# Fitting a nanobody to an acidic acyl carrier protein

The acyl carrier protein from Saccharothrix presents a mixed surface, with aspartates and glutamates scattered among the alanines, leucines and valines of its helices. A binder has to cover the nonpolar patches while accommodating charged groups that are costly to take out of water.

The target sequence: MADDKRLAEDAEDLRELIADILELPVAEVTDDAHFIDELEVDSLSAMHIVINLEKRYGIKVTDEEFKAVDSFADVRELVAAKRGAGS

The starting binder, a 116-residue nanobody: EVQLVESGGGLVQAGGSLRLFCAASGFTVSGKAIAWLRQAPGKRREWVALILSGGGTIYADSVKDRFTISRDNAKNTVSLQMNSLKPEDTAIYFCARLDGLEIDLWGQGTQVTVSS

All structures and binding outcomes here come from computation, not measurement. Residues are numbered sequentially along each chain, without an antibody numbering scheme. Each step mutates the baseline, the best design so far, and is compared with it.

## The CDR3 loop

Step 1 is E102→V. The binder's E102 rests against target L7, close to the like charge of target D4. The mutant is predicted to bind better and becomes the baseline. Valine keeps the L7 contact, so the likely benefit is relief from charge repulsion.

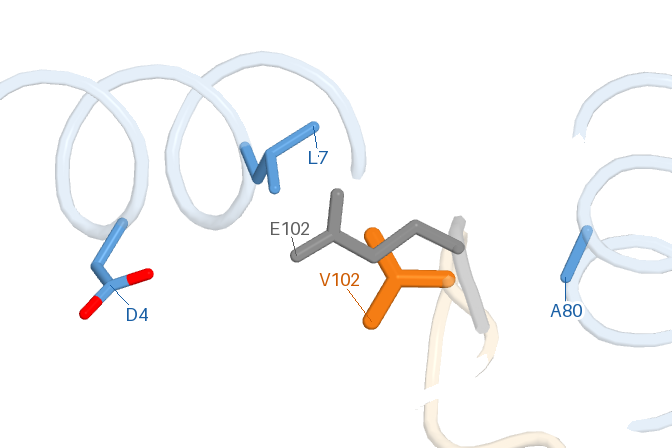
E102→V near target D4, L7 and A80, with the old side chain gray, the new one orange and target residues blue. In every panel, a dashed line is a polar contact in that particular model; only those that persist from model to model count as bonds in the text.

Step 2, L101→Y, replaces a leucine that packs against target D10, A11, R76 and V79. Computed binding drops sharply, and the mutation is discarded. No reliable complex emerges, though a long, rigid ring with a polar tip plausibly fits this space poorly.

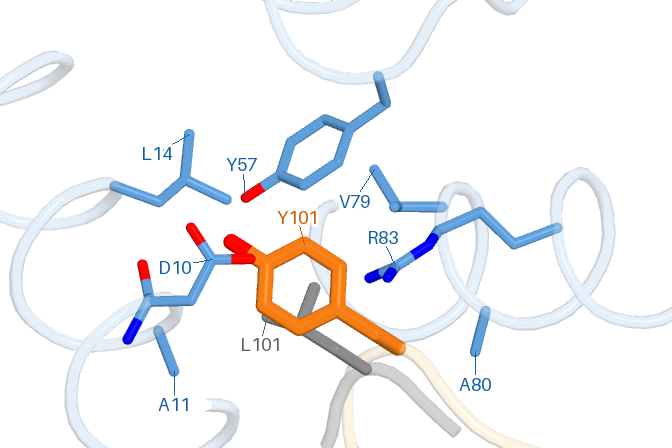
L101→Y, overlaid on the baseline pose, among target D10, A11, Y57 and V79.

## CDR2 and the neighboring aspartates

Step 3 is G54→P, at a glycine whose backbone hydrogen-bonds to target D74. The variant is predicted to bind far worse and is dropped. Its placement is uncertain, but proline lacks an amide hydrogen and restricts the backbone, either of which could disturb this loop.

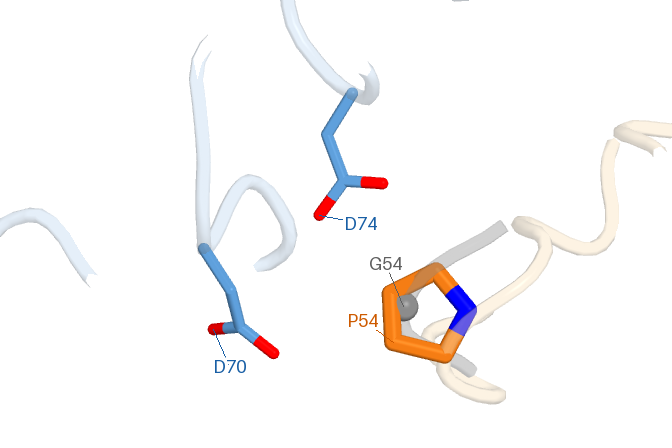
G54→P, overlaid on the baseline pose, near target D70 and D74.

Step 4, G54→R, changes the same D74-bonded glycine. Computed binding goes up, and R54 joins the baseline. The arginine forms a salt bridge with target D32 and a hydrogen bond to its backbone, probably outweighing the lost D74 bond. Other contacts shift too: binder L101 reaches target Y57, while binder L52 leaves target A68 and V69.

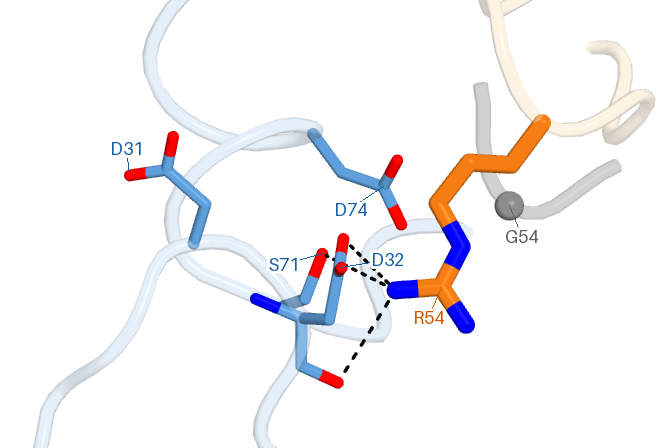
G54→R beside target D31, D32 and D74.

Step 5 makes L52→M, where the leucine lies against target D74. Predicted binding is about the same, so leucine stays. Methionine also touches target A68, but exchanging one neutral side chain for another apparently offers little beside a carboxylate.

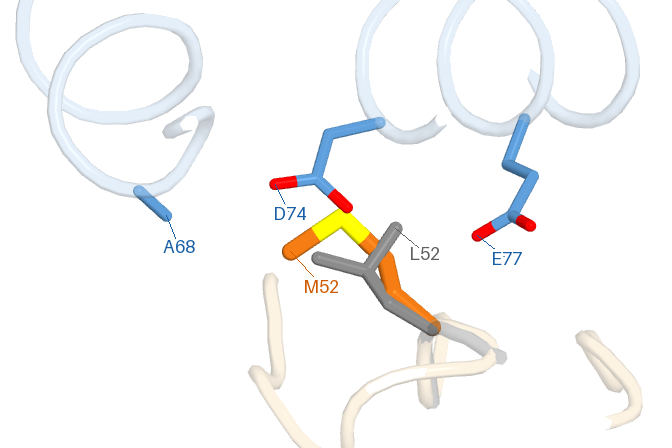
L52→M with target A68, D74 and E77.

## The loops around the target's C-terminal helix

Step 6 is L101→N. The leucine now contacts target D10, A11, Y57, R76 and V79, and its backbone hydrogen-bonds to R83. The mutant is predicted to bind more weakly and is set aside. Asparagine hydrogen-bonds to target D10 and still touches A11 and R76, but loses Y57, V79 and R83. The new polar bond seems a poor exchange for nonpolar packing.

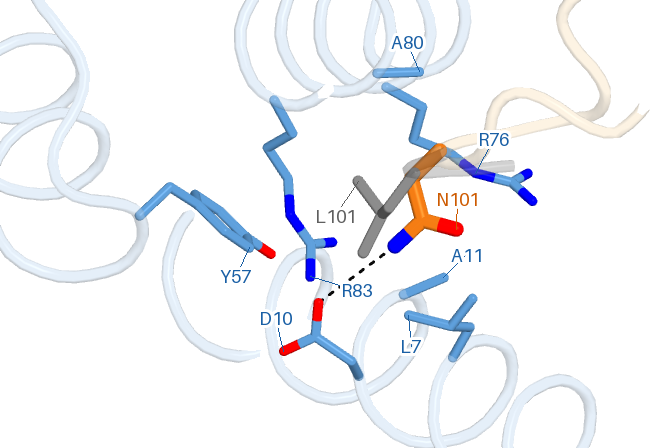
L101→N among target D10, A11, Y57, R76 and R83.

Step 7 combines A33→N + L98→W. Binder A33, in CDR1, touches target E77, while L98 lies across target E77, A80 and A81. Together they are predicted to diminish binding greatly, and neither is kept. The complex cannot be modelled with confidence. Both side chains grow, suggesting crowding against the helix, but either could be responsible.

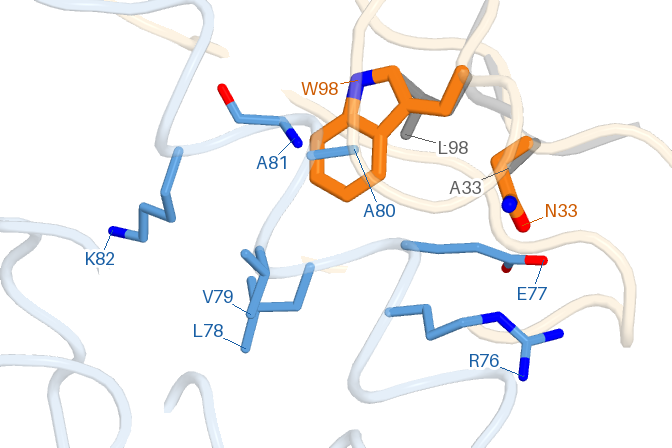
A33→N + L98→W, overlaid on the baseline pose, near target E77, A80 and A81.

Step 8, R54→N, replaces the arginine paired with target D32. Computed binding falls steeply, so arginine remains. No dependable pose is found. Asparagine is too short and uncharged to reproduce the salt bridge, but glycine held a pose without one, so the loop's shape may also matter.

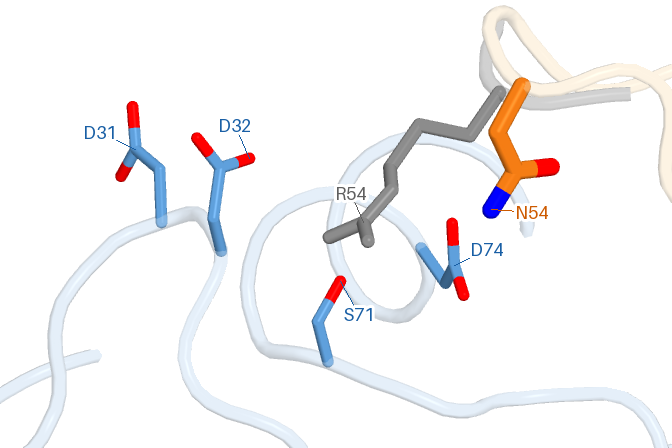
R54→N, overlaid on the baseline pose, near target D31, D32 and D74.

Step 9 is R54→Y + Y59→F, changing both that D32 partner and a tyrosine that grazes target E65. This design is predicted to bind much more weakly and is dropped. Its position on the target is unresolved. Losing arginine is the likelier cause, given step 8, although Y59→F is not tested alone.

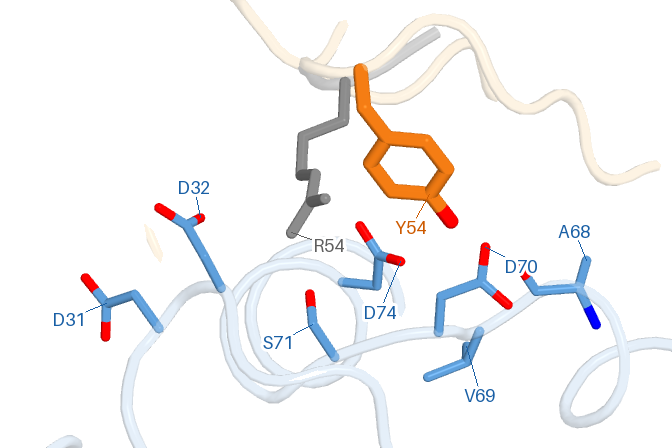
R54→Y, overlaid on the baseline pose, near target D32, D70 and D74.

## CDR2 and its surroundings

Step 10 makes S53→A. The serine hydrogen-bonds to target E77 through both backbone and side chain. Computed binding hardly moves, and serine is retained. Alanine preserves the backbone bond while binder L52 picks up contact with E77, so the hydroxyl appears dispensable.

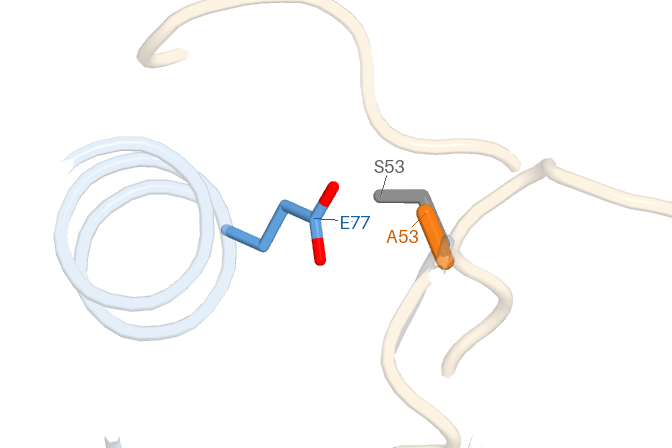
S53→A beside target E77.

Step 11, I58→F, alters an isoleucine resting on target E65 and A68. The variant is predicted to bind far worse and is discarded. The ring additionally reaches target V69 and L78, but binder W47 loses target E65 and A81, and binder R44 no longer packs against target G86. The extra bulk probably displaces the neighboring framework.

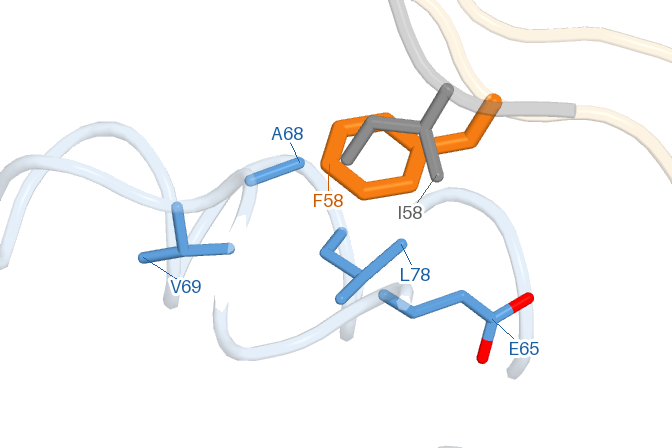
I58→F among target E65, A68, V69 and L78.

Step 12 is L52→K, at the leucine touching target D74. The mutation is predicted to boost binding and enters the baseline. Lysine forms salt bridges with target D70 and D74 and hydrogen-bonds to the backbone of A68. Its positive charge likely supplies what leucine and methionine cannot. Nearby, binder W47 and I58 gain contact with target L78, while binder L50 moves from target L78 and A81 to E77.

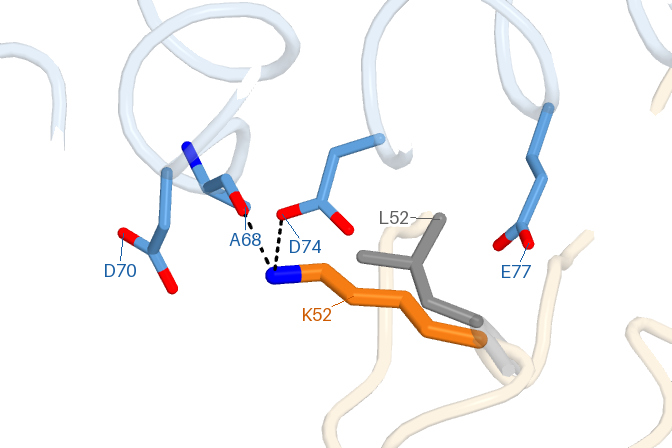
L52→K with target A68, D70, D74 and E77.

Step 13, T57→D, changes a threonine that only brushes target A68. Predicted binding is essentially level, and the baseline stands. Aspartate is equally peripheral, presumably too far from the target's acids for its charge to matter.

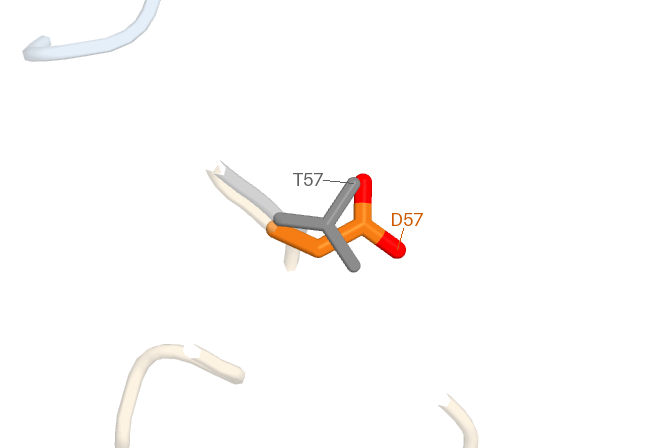
T57→D, with no target residue close enough to be drawn.

Step 14 pairs Y59→H + L98→I. The tyrosine skims target E65, and the leucine covers target E77, A80 and A81. The pair makes little difference to computed binding and is not adopted. Both replacements keep their predecessors' contacts, which probably explains the tie despite small shifts elsewhere.

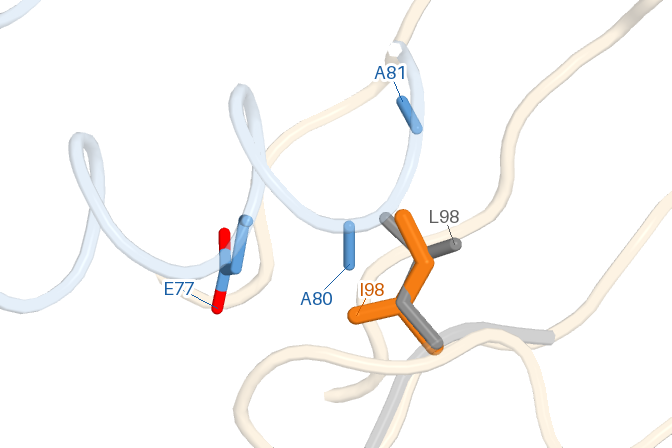
L98→I against target E77, A80 and A81.

Step 15 is I58→Y, where isoleucine now meets target E65, A68 and L78. Computed binding goes down sharply, so I58 stays. Tyrosine loses target E65, binder W47 loses target L78 and A81, and binder R44 loses its hydrogen bond to target G86. As with phenylalanine, a ring here seems to unsettle the framework.

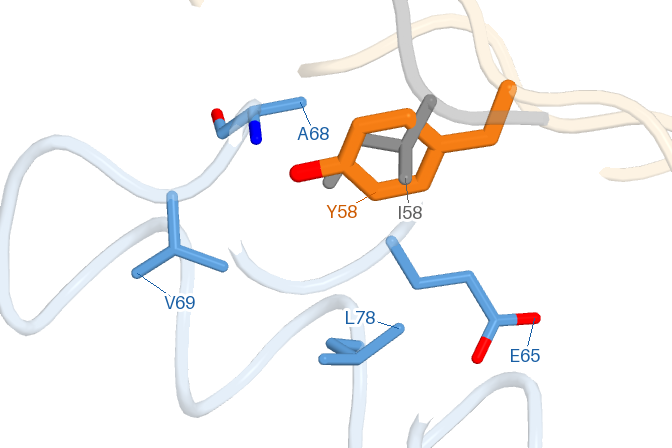
I58→Y among target E65, A68, V69 and L78.

## CDR3 and CDR1 against the helices

Step 16, L101→H, returns to the leucine lodged among target D10, A11, Y57, R76 and V79. The mutant is predicted to bind much worse and is dropped. Histidine hydrogen-bonds to the backbone of target L7 and A8, giving up D10, Y57, V79 and the R83 bond. The polar ring apparently settles away from the recess that leucine fills.

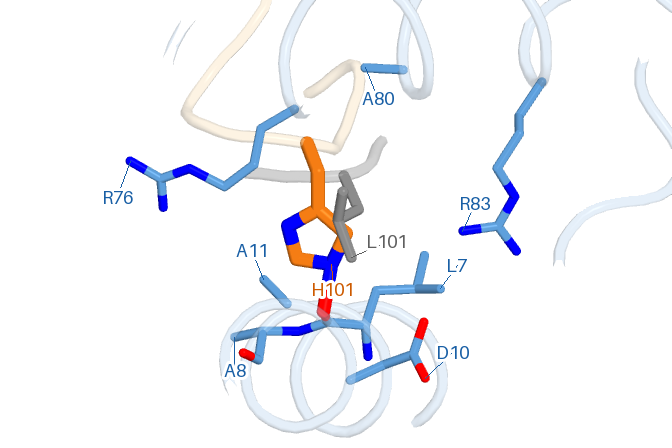
L101→H near target L7, A8, A11, R76 and R83.

Step 17 combines L98→P + G100→L. Binder L98 packs against target E77, A80 and A81, while G100 is only marginally in contact with target R76 and A80. The design is predicted to bind more tightly, and both mutations carry forward. Proline makes little contact, but L100 covers target L7 and A8, and binder I103 meets target A80. New nonpolar packing and a stiffer loop could each contribute, and their effects cannot be separated here.

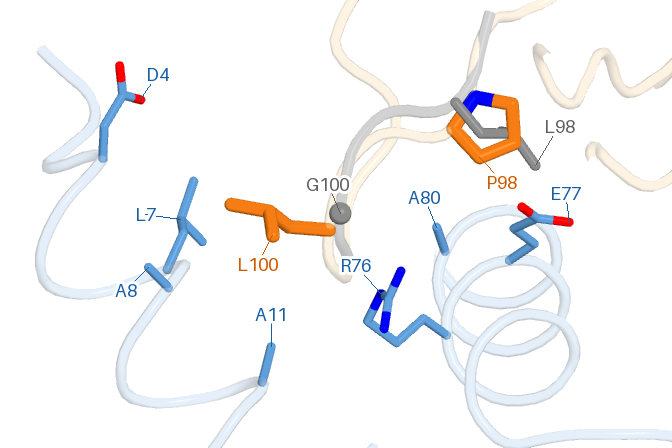
L98→P + G100→L with target L7, A8, E77 and A80.

Step 18 makes L101→F, with the leucine's contacts the same as before step 16. Computed binding goes down, and leucine is kept. Phenylalanine retains most of its partners and reaches target L14, but loses D10, while binder L100 slips off target A8. Even a nonpolar ring seems to fit less well than a branched chain.

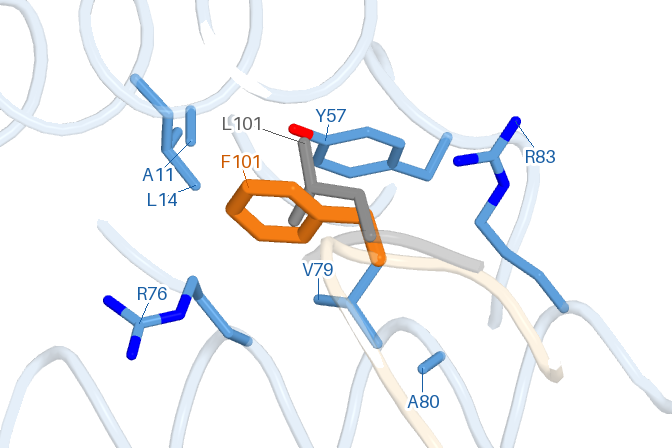
L101→F among target A11, L14, Y57, R76 and V79.

Step 19 is A33→V, at the alanine touching target E77. The variant is predicted to bind worse and is not kept. Valine still touches E77, but binder S53 loses its hydrogen bonds to that glutamate, and binder L50 leaves target L78. The larger side chain probably nudges E77 and CDR2 apart.

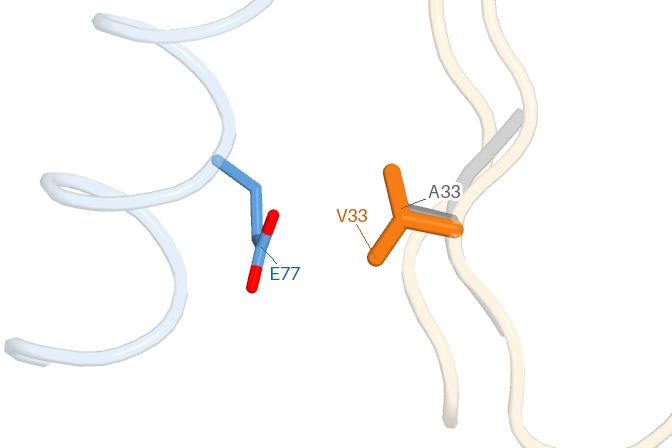
A33→V beside target E77.

## The whole interface

The best design is the baseline from step 17, carrying L52→K + G54→R + L98→P + G100→L + E102→V. It is predicted to bind far better than the starting nanobody, and its modelled interface is confident.

Its sequence: EVQLVESGGGLVQAGGSLRLFCAASGFTVSGKAIAWLRQAPGKRREWVALIKSRGGTIYADSVKDRFTISRDNAKNTVSLQMNSLKPEDTAIYFCARPDLLVIDLWGQGTQVTVSS

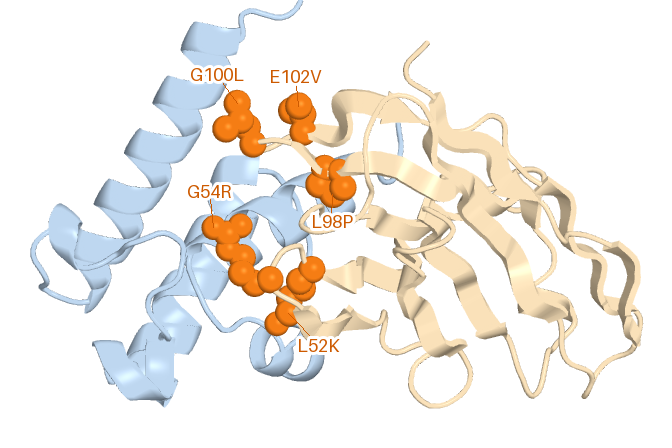
The final complex, with the target pale blue, the binder pale orange and side chains that differ from the start shown as orange spheres.

The predictions favor long, positive side chains in CDR2, with K52 facing target D70 and D74 and R54 facing target D32. In CDR3 they favor aliphatic ones: L101 between the helices, V102 on target L7, and L100 on target L7 and A8, tested only alongside P98. Binder I58 and W47 cover the patch around target E65 and L78, while a small A33 appears to leave room for binder S53 to bond with target E77.

They disfavor an acid at binder position 102 near target D4, aromatic rings at 58 or 101, polar replacements at 101, proline or asparagine at 54, and extra bulk at 33. Binder positions 57 and 59 lie at the edge and appear to offer little to gain.